Designing a minibinder against Branchiostoma profilin

The starting design is an 86-residue helical minibinder: MNISREEKLEIFEEVAKEAYEIFSKKYDVKDFEEFERLFRINMGDVNALLAKHVKRRGIDFEKKELAELFPDNTEAILDSMAKILQ

Its target is profilin, an actin-binding protein, from Branchiostoma: MSWQQYVDQHLVATQCVTMAAICGLDGSIWAKSNGLELSQDEVATLARSFSKDEVLAANGIRIGGTKYIYLSGDDKLIRGKKDRQGVHIVKTKTAMVMALYAEPILPEQCAVVVEKLGDWLIQNDL

Folding the sequences together gives this model.
Amino acid sequence: MSWQQYVDQHLVATQCVTMAAICGLDGSIWAKSNGLELSQDEVATLARSFSKDEVLAANGIRIGGTKYIYLSGDDKLIRGKKDRQGVHIVKTKTAMVMALYAEPILPEQCAVVVEKLGDWLIQNDL
Amino acid sequence: MNISREEKLEIFEEVAKEAYEIFSKKYDVKDFEEFERLFRINMGDVNALLAKHVKRRGIDFEKKELAELFPDNTEAILDSMAKILQ
Repeated sequence: MSWQQYVDQHLVATQCVTMAAICGLDGSIWAKSNGLELSQDEVATLARSFSKDEVLAANGIRIGGTKYIYLSGDDKLIRGKKDRQGVHIVKTKTAMVMALYAEPILPEQCAVVVEKLGDWLIQNDL
Repeated sequence: MNISREEKLEIFEEVAKEAYEIFSKKYDVKDFEEFERLFRINMGDVNALLAKHVKRRGIDFEKKELAELFPDNTEAILDSMAKILQ
């Protein structure tokens, strides 16, 4: 099994996200879609940011150097927006499932896809 | 888990048929493209069907083995369903 197959077959191929990644909570990038710029520092910062509403509101969400405005989140969720684009990130036991979306994709379409994959990983102790 | 290639294909066909029946009732499935999208999104539901059919055949498995089987075979299961829906 390949983490790249999860990204390609179960995130990107749904056509409900534009780009996606699955990352370890330590900042490692396990797989990402082509063209997604993402650094280990950005991943590690995000992994530490769940439930940090004040920090996220002040600093935003950085992916590939791009800043997204923090919309909402909790201990397992981070949501952000920039113009007509957005980001949805869920945390599992070992990983983060991350996706970007843009019009005409709705935020809810991306949310379902990312959260369903996150739930799948949690159900499998990942 | 030791499953022959022939057993795998039979199980995949059974899973695809049942998934189609379930998704058609729960969602308004209009074509294969919509079924494919639902299939890729609803891995937990499909894996539960896979577990059910593997158990019916008396095949022992660990949870992790079953979960790893799924992403490697997504396209094979969808190909089976495309033929069934002809």

The binder's second, third and fourth helices sit against a mostly helical patch of the target, which includes Y6, Q9, H10, T14, K116, L117 and W120. All structures and binding effects here are inferred by computation, not observed. Each step alters the working design, the best so far, and its replacements are dropped unless described as kept.

Step 1. Binder D72, in helix 4, only grazes the target's M1, S2 and Q5. Is binding worse or better with D72→E? Result: Much worse, by prediction, with no reliable bound pose. Such faint contacts do not explain the drop.

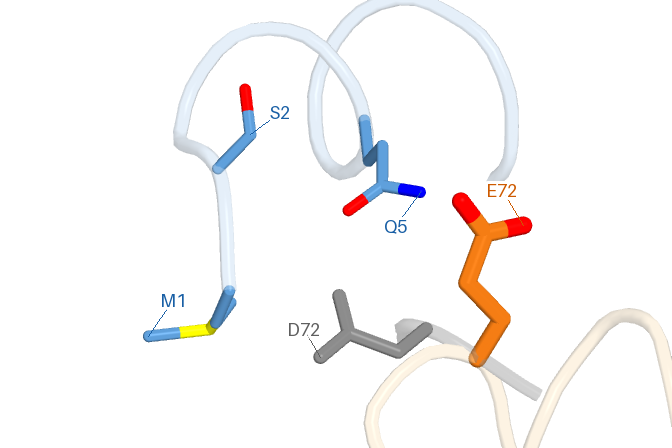
D72→E overlaid on the earlier pose near target M1, S2 and Q5, with the old side chain gray, the new one orange and target residues blue. In every panel, a dashed line is a polar contact in that particular model; a bond that most other predictions lack is treated as absent in the text.

Step 2. Binder M43, in helix 3, rests against the target's Y6, H10, L117 and W120, while binder E68 brushes target M1. Would M43→S/E68→Y tighten or loosen the grip? Result: Loosen it greatly, in the model, which finds no convincing pose. Small, polar serine may leave a hydrophobic hollow unfilled, though the tyrosine could also contribute.

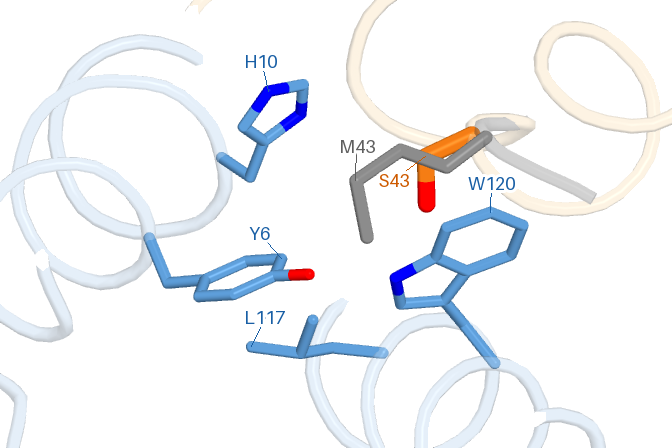
M43→S overlaid on the earlier pose, with target Y6, H10, L117 and W120.

Step 3. Binder E75, in helix 4, leans on the target's Q9. Is binding lower or higher after E75→Y? Result: Far lower, as computed, and the pose is uncertain. A bulky ring may fit poorly at this polar spot.

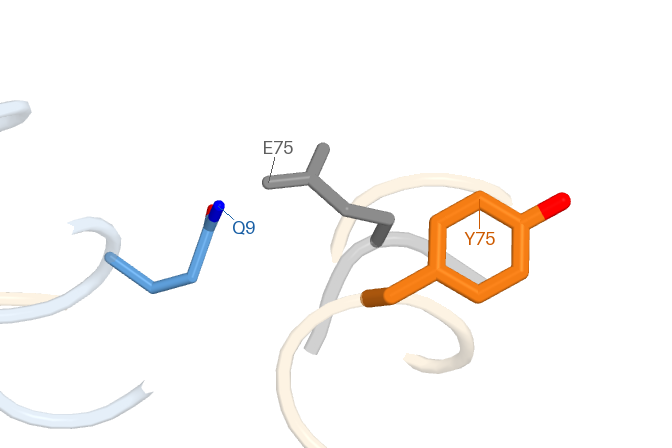
E75→Y overlaid on the earlier pose, with target Q9.

Step 4. Binder R37, in helix 2, hydrogen-bonds to the target's T14 backbone and Q15; binder P71, in helix 4, touches target M1 and Y6. Does the binder attach better after R37→A/P71→W? Result: No, it is predicted to attach far less well, without a dependable pose. Alanine cannot make arginine's side-chain hydrogen bonds and tryptophan may crowd the site, but the effects cannot be separated.

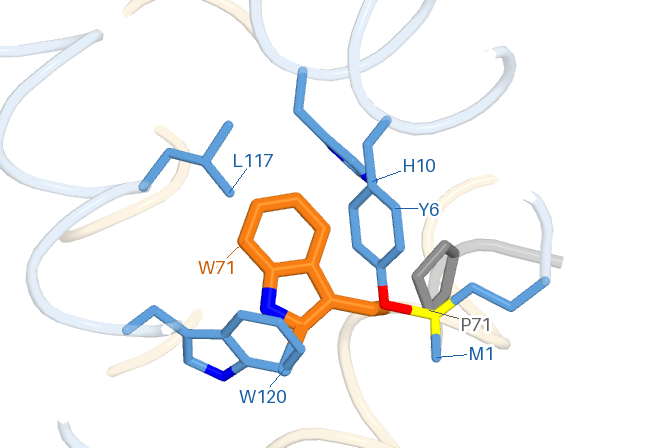
P71→W with target M1, Y6, H10, L117 and W120.

Step 5. Binder R40, in helix 2, hydrogen-bonds to the target's Q9 and H10 and lies against A13. Is binding worse or better with R40→M? Result: The prediction is much worse, with no clear pose. Methionine is long too, but probably cannot stand in for arginine's hydrogen-bonding tip.

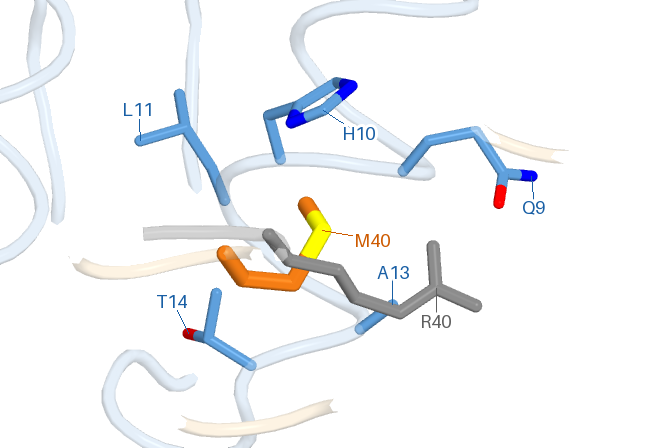
R40→M overlaid on the earlier pose, with target Q9, H10, A13 and T14.

Step 6. Binder I22, in helix 1, makes no lasting contact with the target. Would I22→K tighten or loosen the grip? Result: Loosen it sharply, the model suggests, leaving no trustworthy pose. Contacts offer no explanation; a charge here might disturb the binder's own fold.

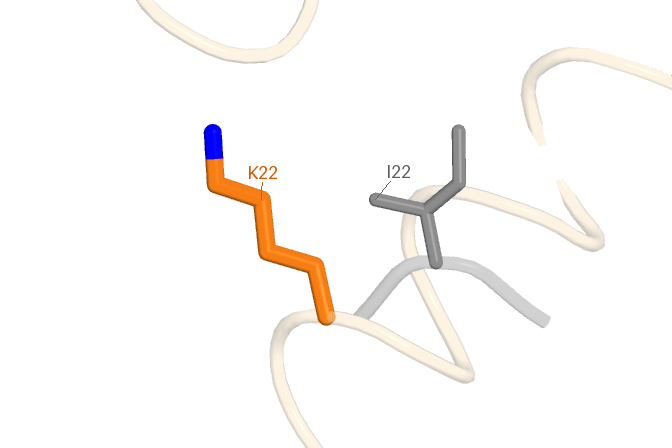
I22→K, with no target residue close enough to draw.

Step 7. Binder P71 touches the target's M1 and Y6, and binder D72 skims target M1, S2 and Q5. Is binding lower or higher after P71→M/D72→E? Result: Higher, by prediction, and both replacements are kept. M71 extends the contact to target H10 and W120, while E72 only brushes M1. Since D72→E alone fared badly, the gain likely depends on flexible methionine reaching those rings.

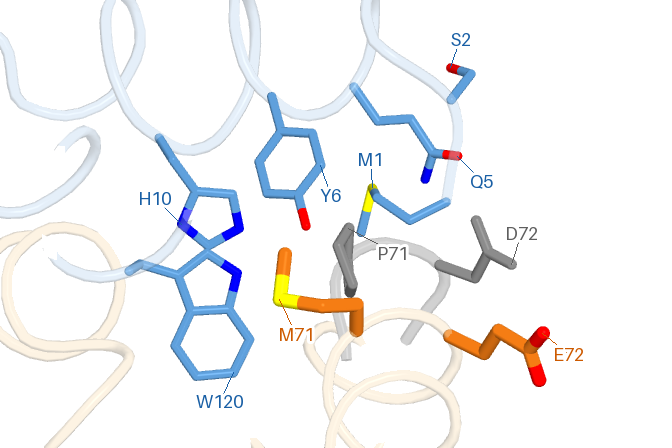
P71→M/D72→E with target M1, S2, Q5, Y6, H10 and W120.

Step 8. Binder V46, in helix 3, has no steady contact with the target. Does the binder attach better after V46→G? Result: Yes, it is expected to, and G46 is kept. Glycine makes no steady contact either, but binder R40 regains contacts with the target's Q9 backbone and A13, and binder I41 with target K116, all lost in step 7. Removing bulk may let the helices settle differently.

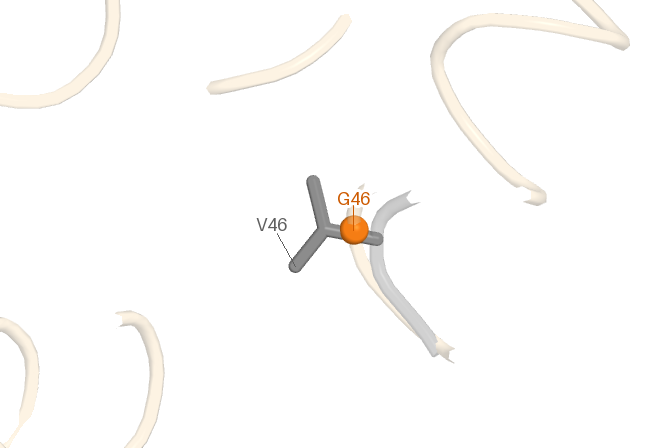
V46→G, with no target residue within drawing range.

Step 9. Binder M71 nestles against the target's M1, Y6, H10 and W120. Is binding worse or better with M71→Y? Result: Worse, as modelled. Tyrosine hydrogen-bonds to target S2, Q5 and Y6 but gives up M1, H10 and W120. The new polar contacts apparently do not repay the lost packing.

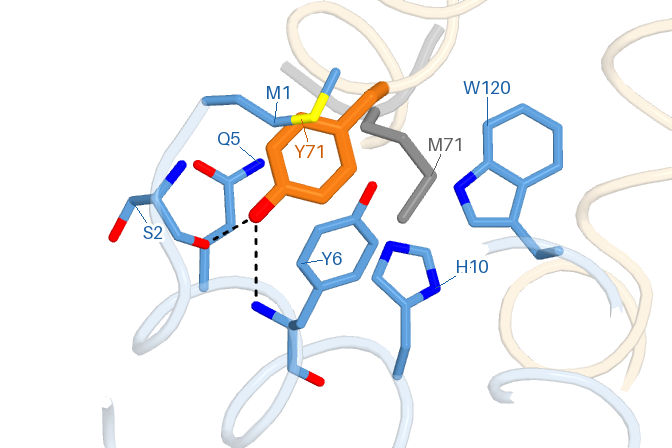
M71→Y with target M1, S2, Q5, Y6, H10 and W120.

Step 10. Binder T74, in helix 4, both hydrogen-bonds to and presses on the target's H10. Would T74→D tighten or loosen the grip? Result: Loosen it, by prediction. Aspartate keeps the hydrogen bond but not the packing, perhaps for want of threonine's methyl group. Binder E72 also loses hold of target M1.

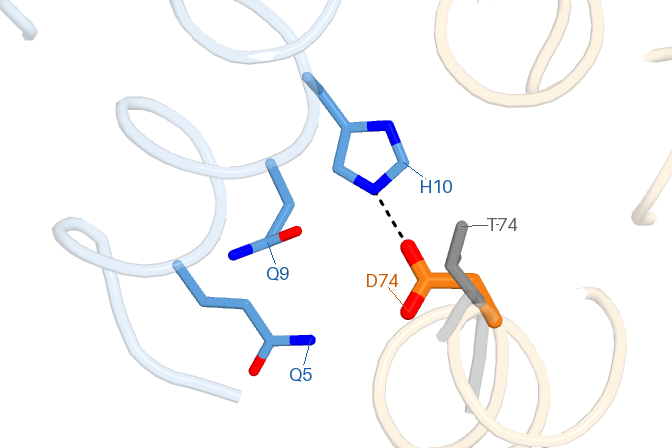
T74→D with target Q5, Q9 and H10.

Step 11. Binder R40 engages the target's Q9, H10 and A13, and neighbouring I41 lies against target T14, V113 and K116. Is binding lower or higher after R40→K/I41→F? Result: Computed binding is far lower, with no settled pose. Lysine has fewer hydrogen-bond donors and phenylalanine may be too large; either could be responsible.

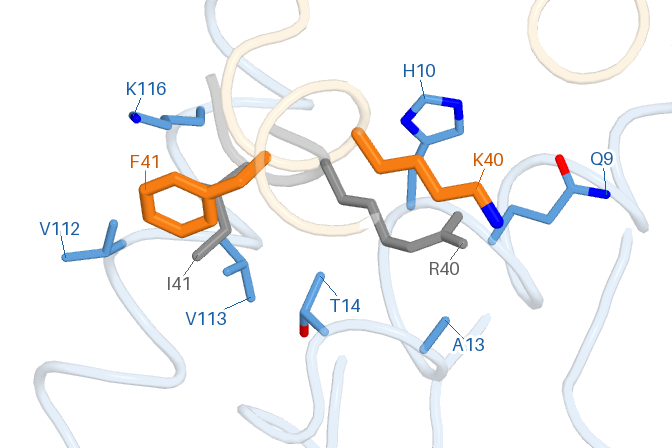
R40→K/I41→F with target Q9, H10, A13, T14, V113 and K116.

Step 12. In the working design, binder E72 touches the target's M1 and hydrogen-bonds to its backbone. Does the binder attach better after E72→D? Result: No, about as before in the model, so E72 stays. Aspartate keeps the hydrogen bond. Either acid seems to serve now, which again points to M71 for the gain in step 7.

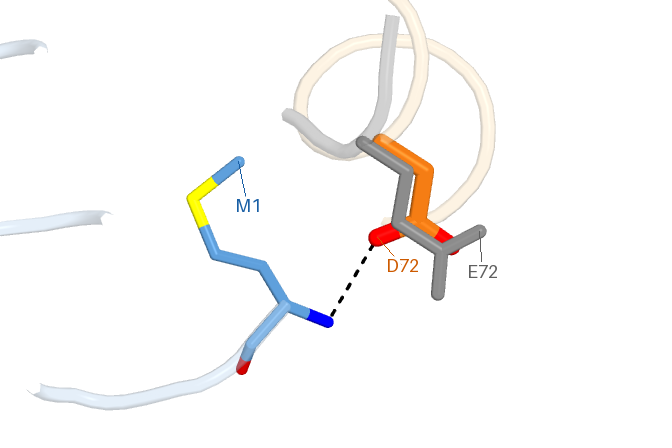
E72→D with target M1.

Step 13. Binder M43 now rests on the target's H10, L117 and W120. Is binding worse or better with M43→V? Result: Worse, as predicted. Valine still meets target H10 and W120 but misses L117, suggesting that this position needs reach as well as hydrophobicity.

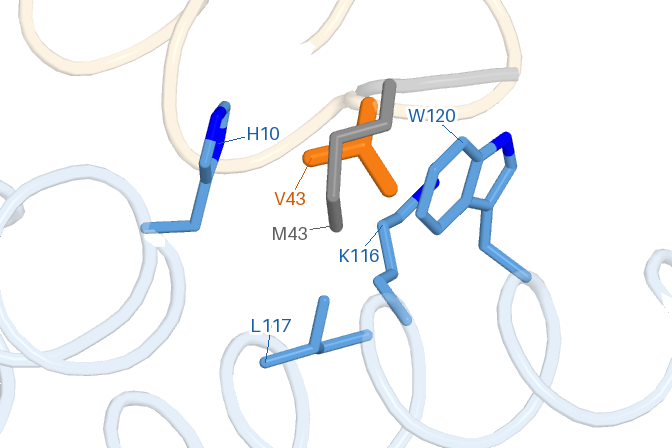
M43→V with target H10, K116, L117 and W120.

Step 14. Binder R40 hydrogen-bonds to the target's Q9 backbone and touches A13; binder K63, in helix 4, hydrogen-bonds to the backbone of target Q123. Would R40→N/K63→R tighten or loosen the grip? Result: The modelled grip is much looser, although binder R63 and K64 gain salt bridges to target D125. N40 still bonds to target Q9 and H10 but loses the Q9 backbone and A13. Given step 5, losing R40 is the likelier cause, though it is not isolated here.

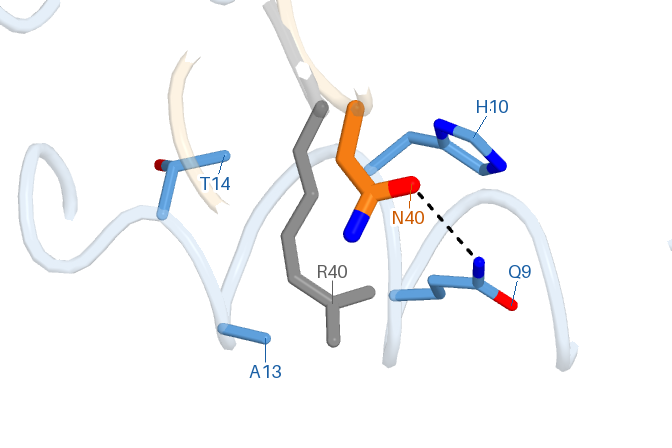
R40→N with target Q9, H10, A13 and T14.

Step 15. Binder M71 spans the target's M1, Y6, H10 and W120. Is binding lower or higher after M71→E? Result: Lower, as computed. Glutamate adds hydrogen bonds to target Y6 and W120 but, like tyrosine, misses H10. A charge probably suits this aromatic patch less than a nonpolar chain does.

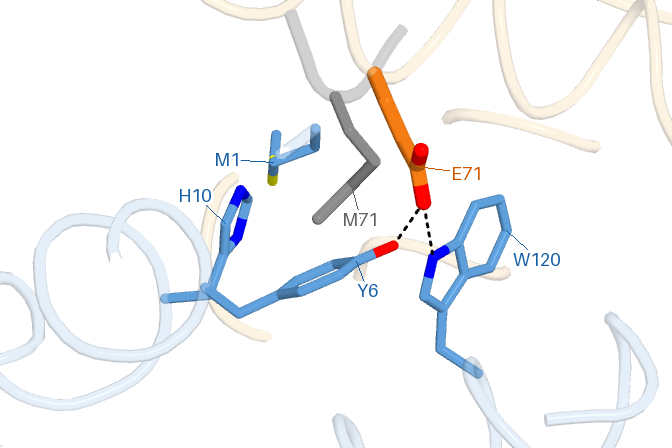
M71→E with target M1, Y6, H10 and W120.

Step 16. Binder R37 hydrogen-bonds to the target's T14 backbone and touches C16; binder N47, in helix 3, rests on target W120. Does the binder attach better after R37→E/N47→I? Result: No, predicted attachment is far poorer, and no credible pose emerges. Glutamate cannot donate a hydrogen bond to a backbone carbonyl, but the isoleucine may share the blame.

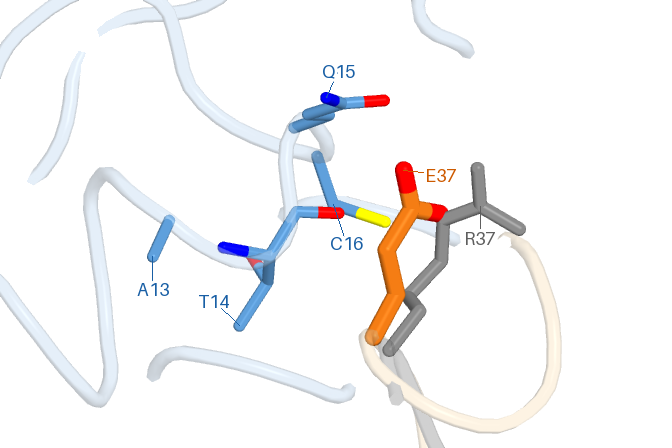
R37→E overlaid on the earlier pose, with target A13, T14, Q15 and C16.

Step 17. Binder R37 lies along the target's T14 and C16. Is binding worse or better with R37→K? Result: Neither; the prediction is about the same, so R37 stays. Lysine touches and hydrogen-bonds to target Q15 instead, suggesting that either long, positive donor serves.

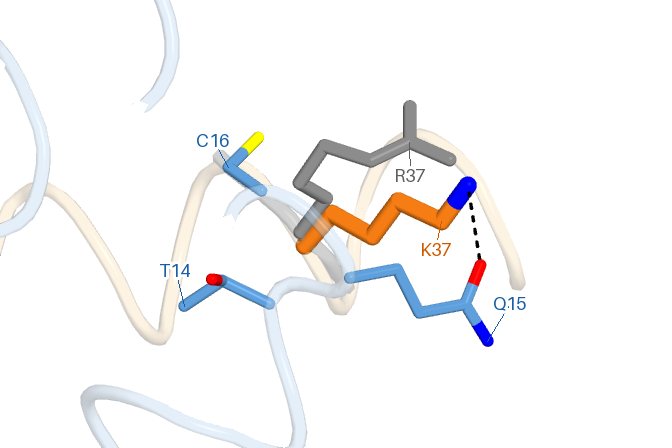
R37→K with target T14, Q15 and C16.

Step 18. Binder M43 sits against the target's H10, L117 and W120, while binder I59, in a loop, has no steady target contact. Would M43→F/I59→L tighten or loosen the grip? Result: Loosen it greatly, by computation. F43 touches the same residues and L59 stays clear of the target, so contacts do not explain the loss. A rigid ring may fit poorly, or the leucine may unsettle the fold.

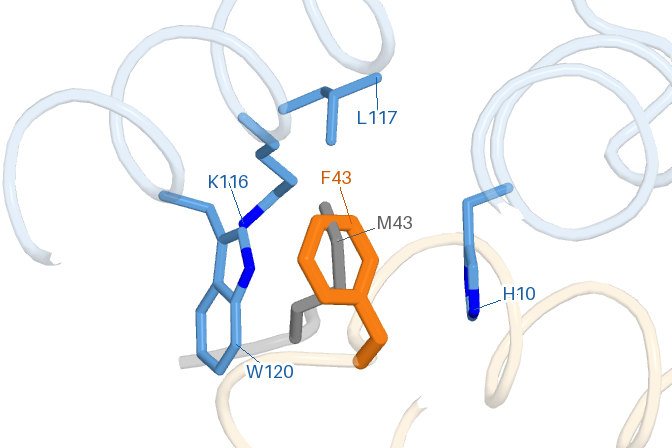
M43→F with target H10, K116, L117 and W120.

The best design overall carries V46→G/P71→M/D72→E. It has a confidently modelled interface and is predicted to bind far better than the start: MNISREEKLEIFEEVAKEAYEIFSKKYDVKDFEEFERLFRINMGDGNALLAKHVKRRGIDFEKKELAELFMENTEAILDSMAKILQ

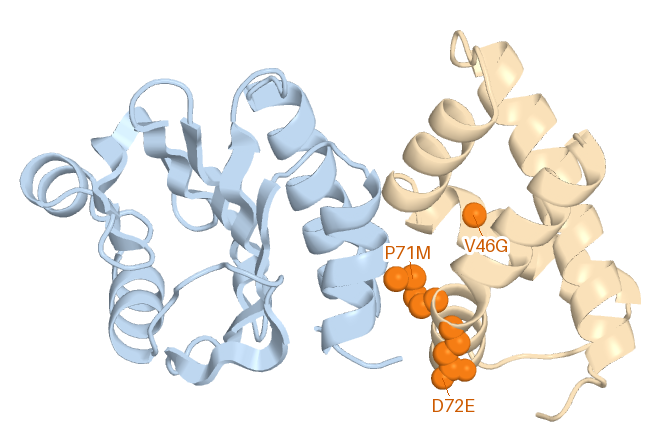
The final complex, with the target pale blue, the binder pale orange and side chains that differ from the start as orange spheres.

What does this target want from a binder? The predictions favor flexible, nonpolar methionines at binder positions 43 and 71, together covering the target's M1, Y6, H10, L117 and W120. Around them, they favor arginine at 40 for the target's Q9 backbone and A13, threonine at 74 for target H10, and arginine or lysine at 37 for the target's T14 to C16 stretch. With M71 present, either acid serves at 72. Binder I41, N47 and K63 also contact the target, but were never changed alone. Away from the interface, glycine is favored over valine at 46.

The predictions argue against shortening the side chain at binder position 43, trading packing for hydrogen bonds at 71, replacing R40, or placing aspartate at 74, tyrosine at 75 or lysine at 22.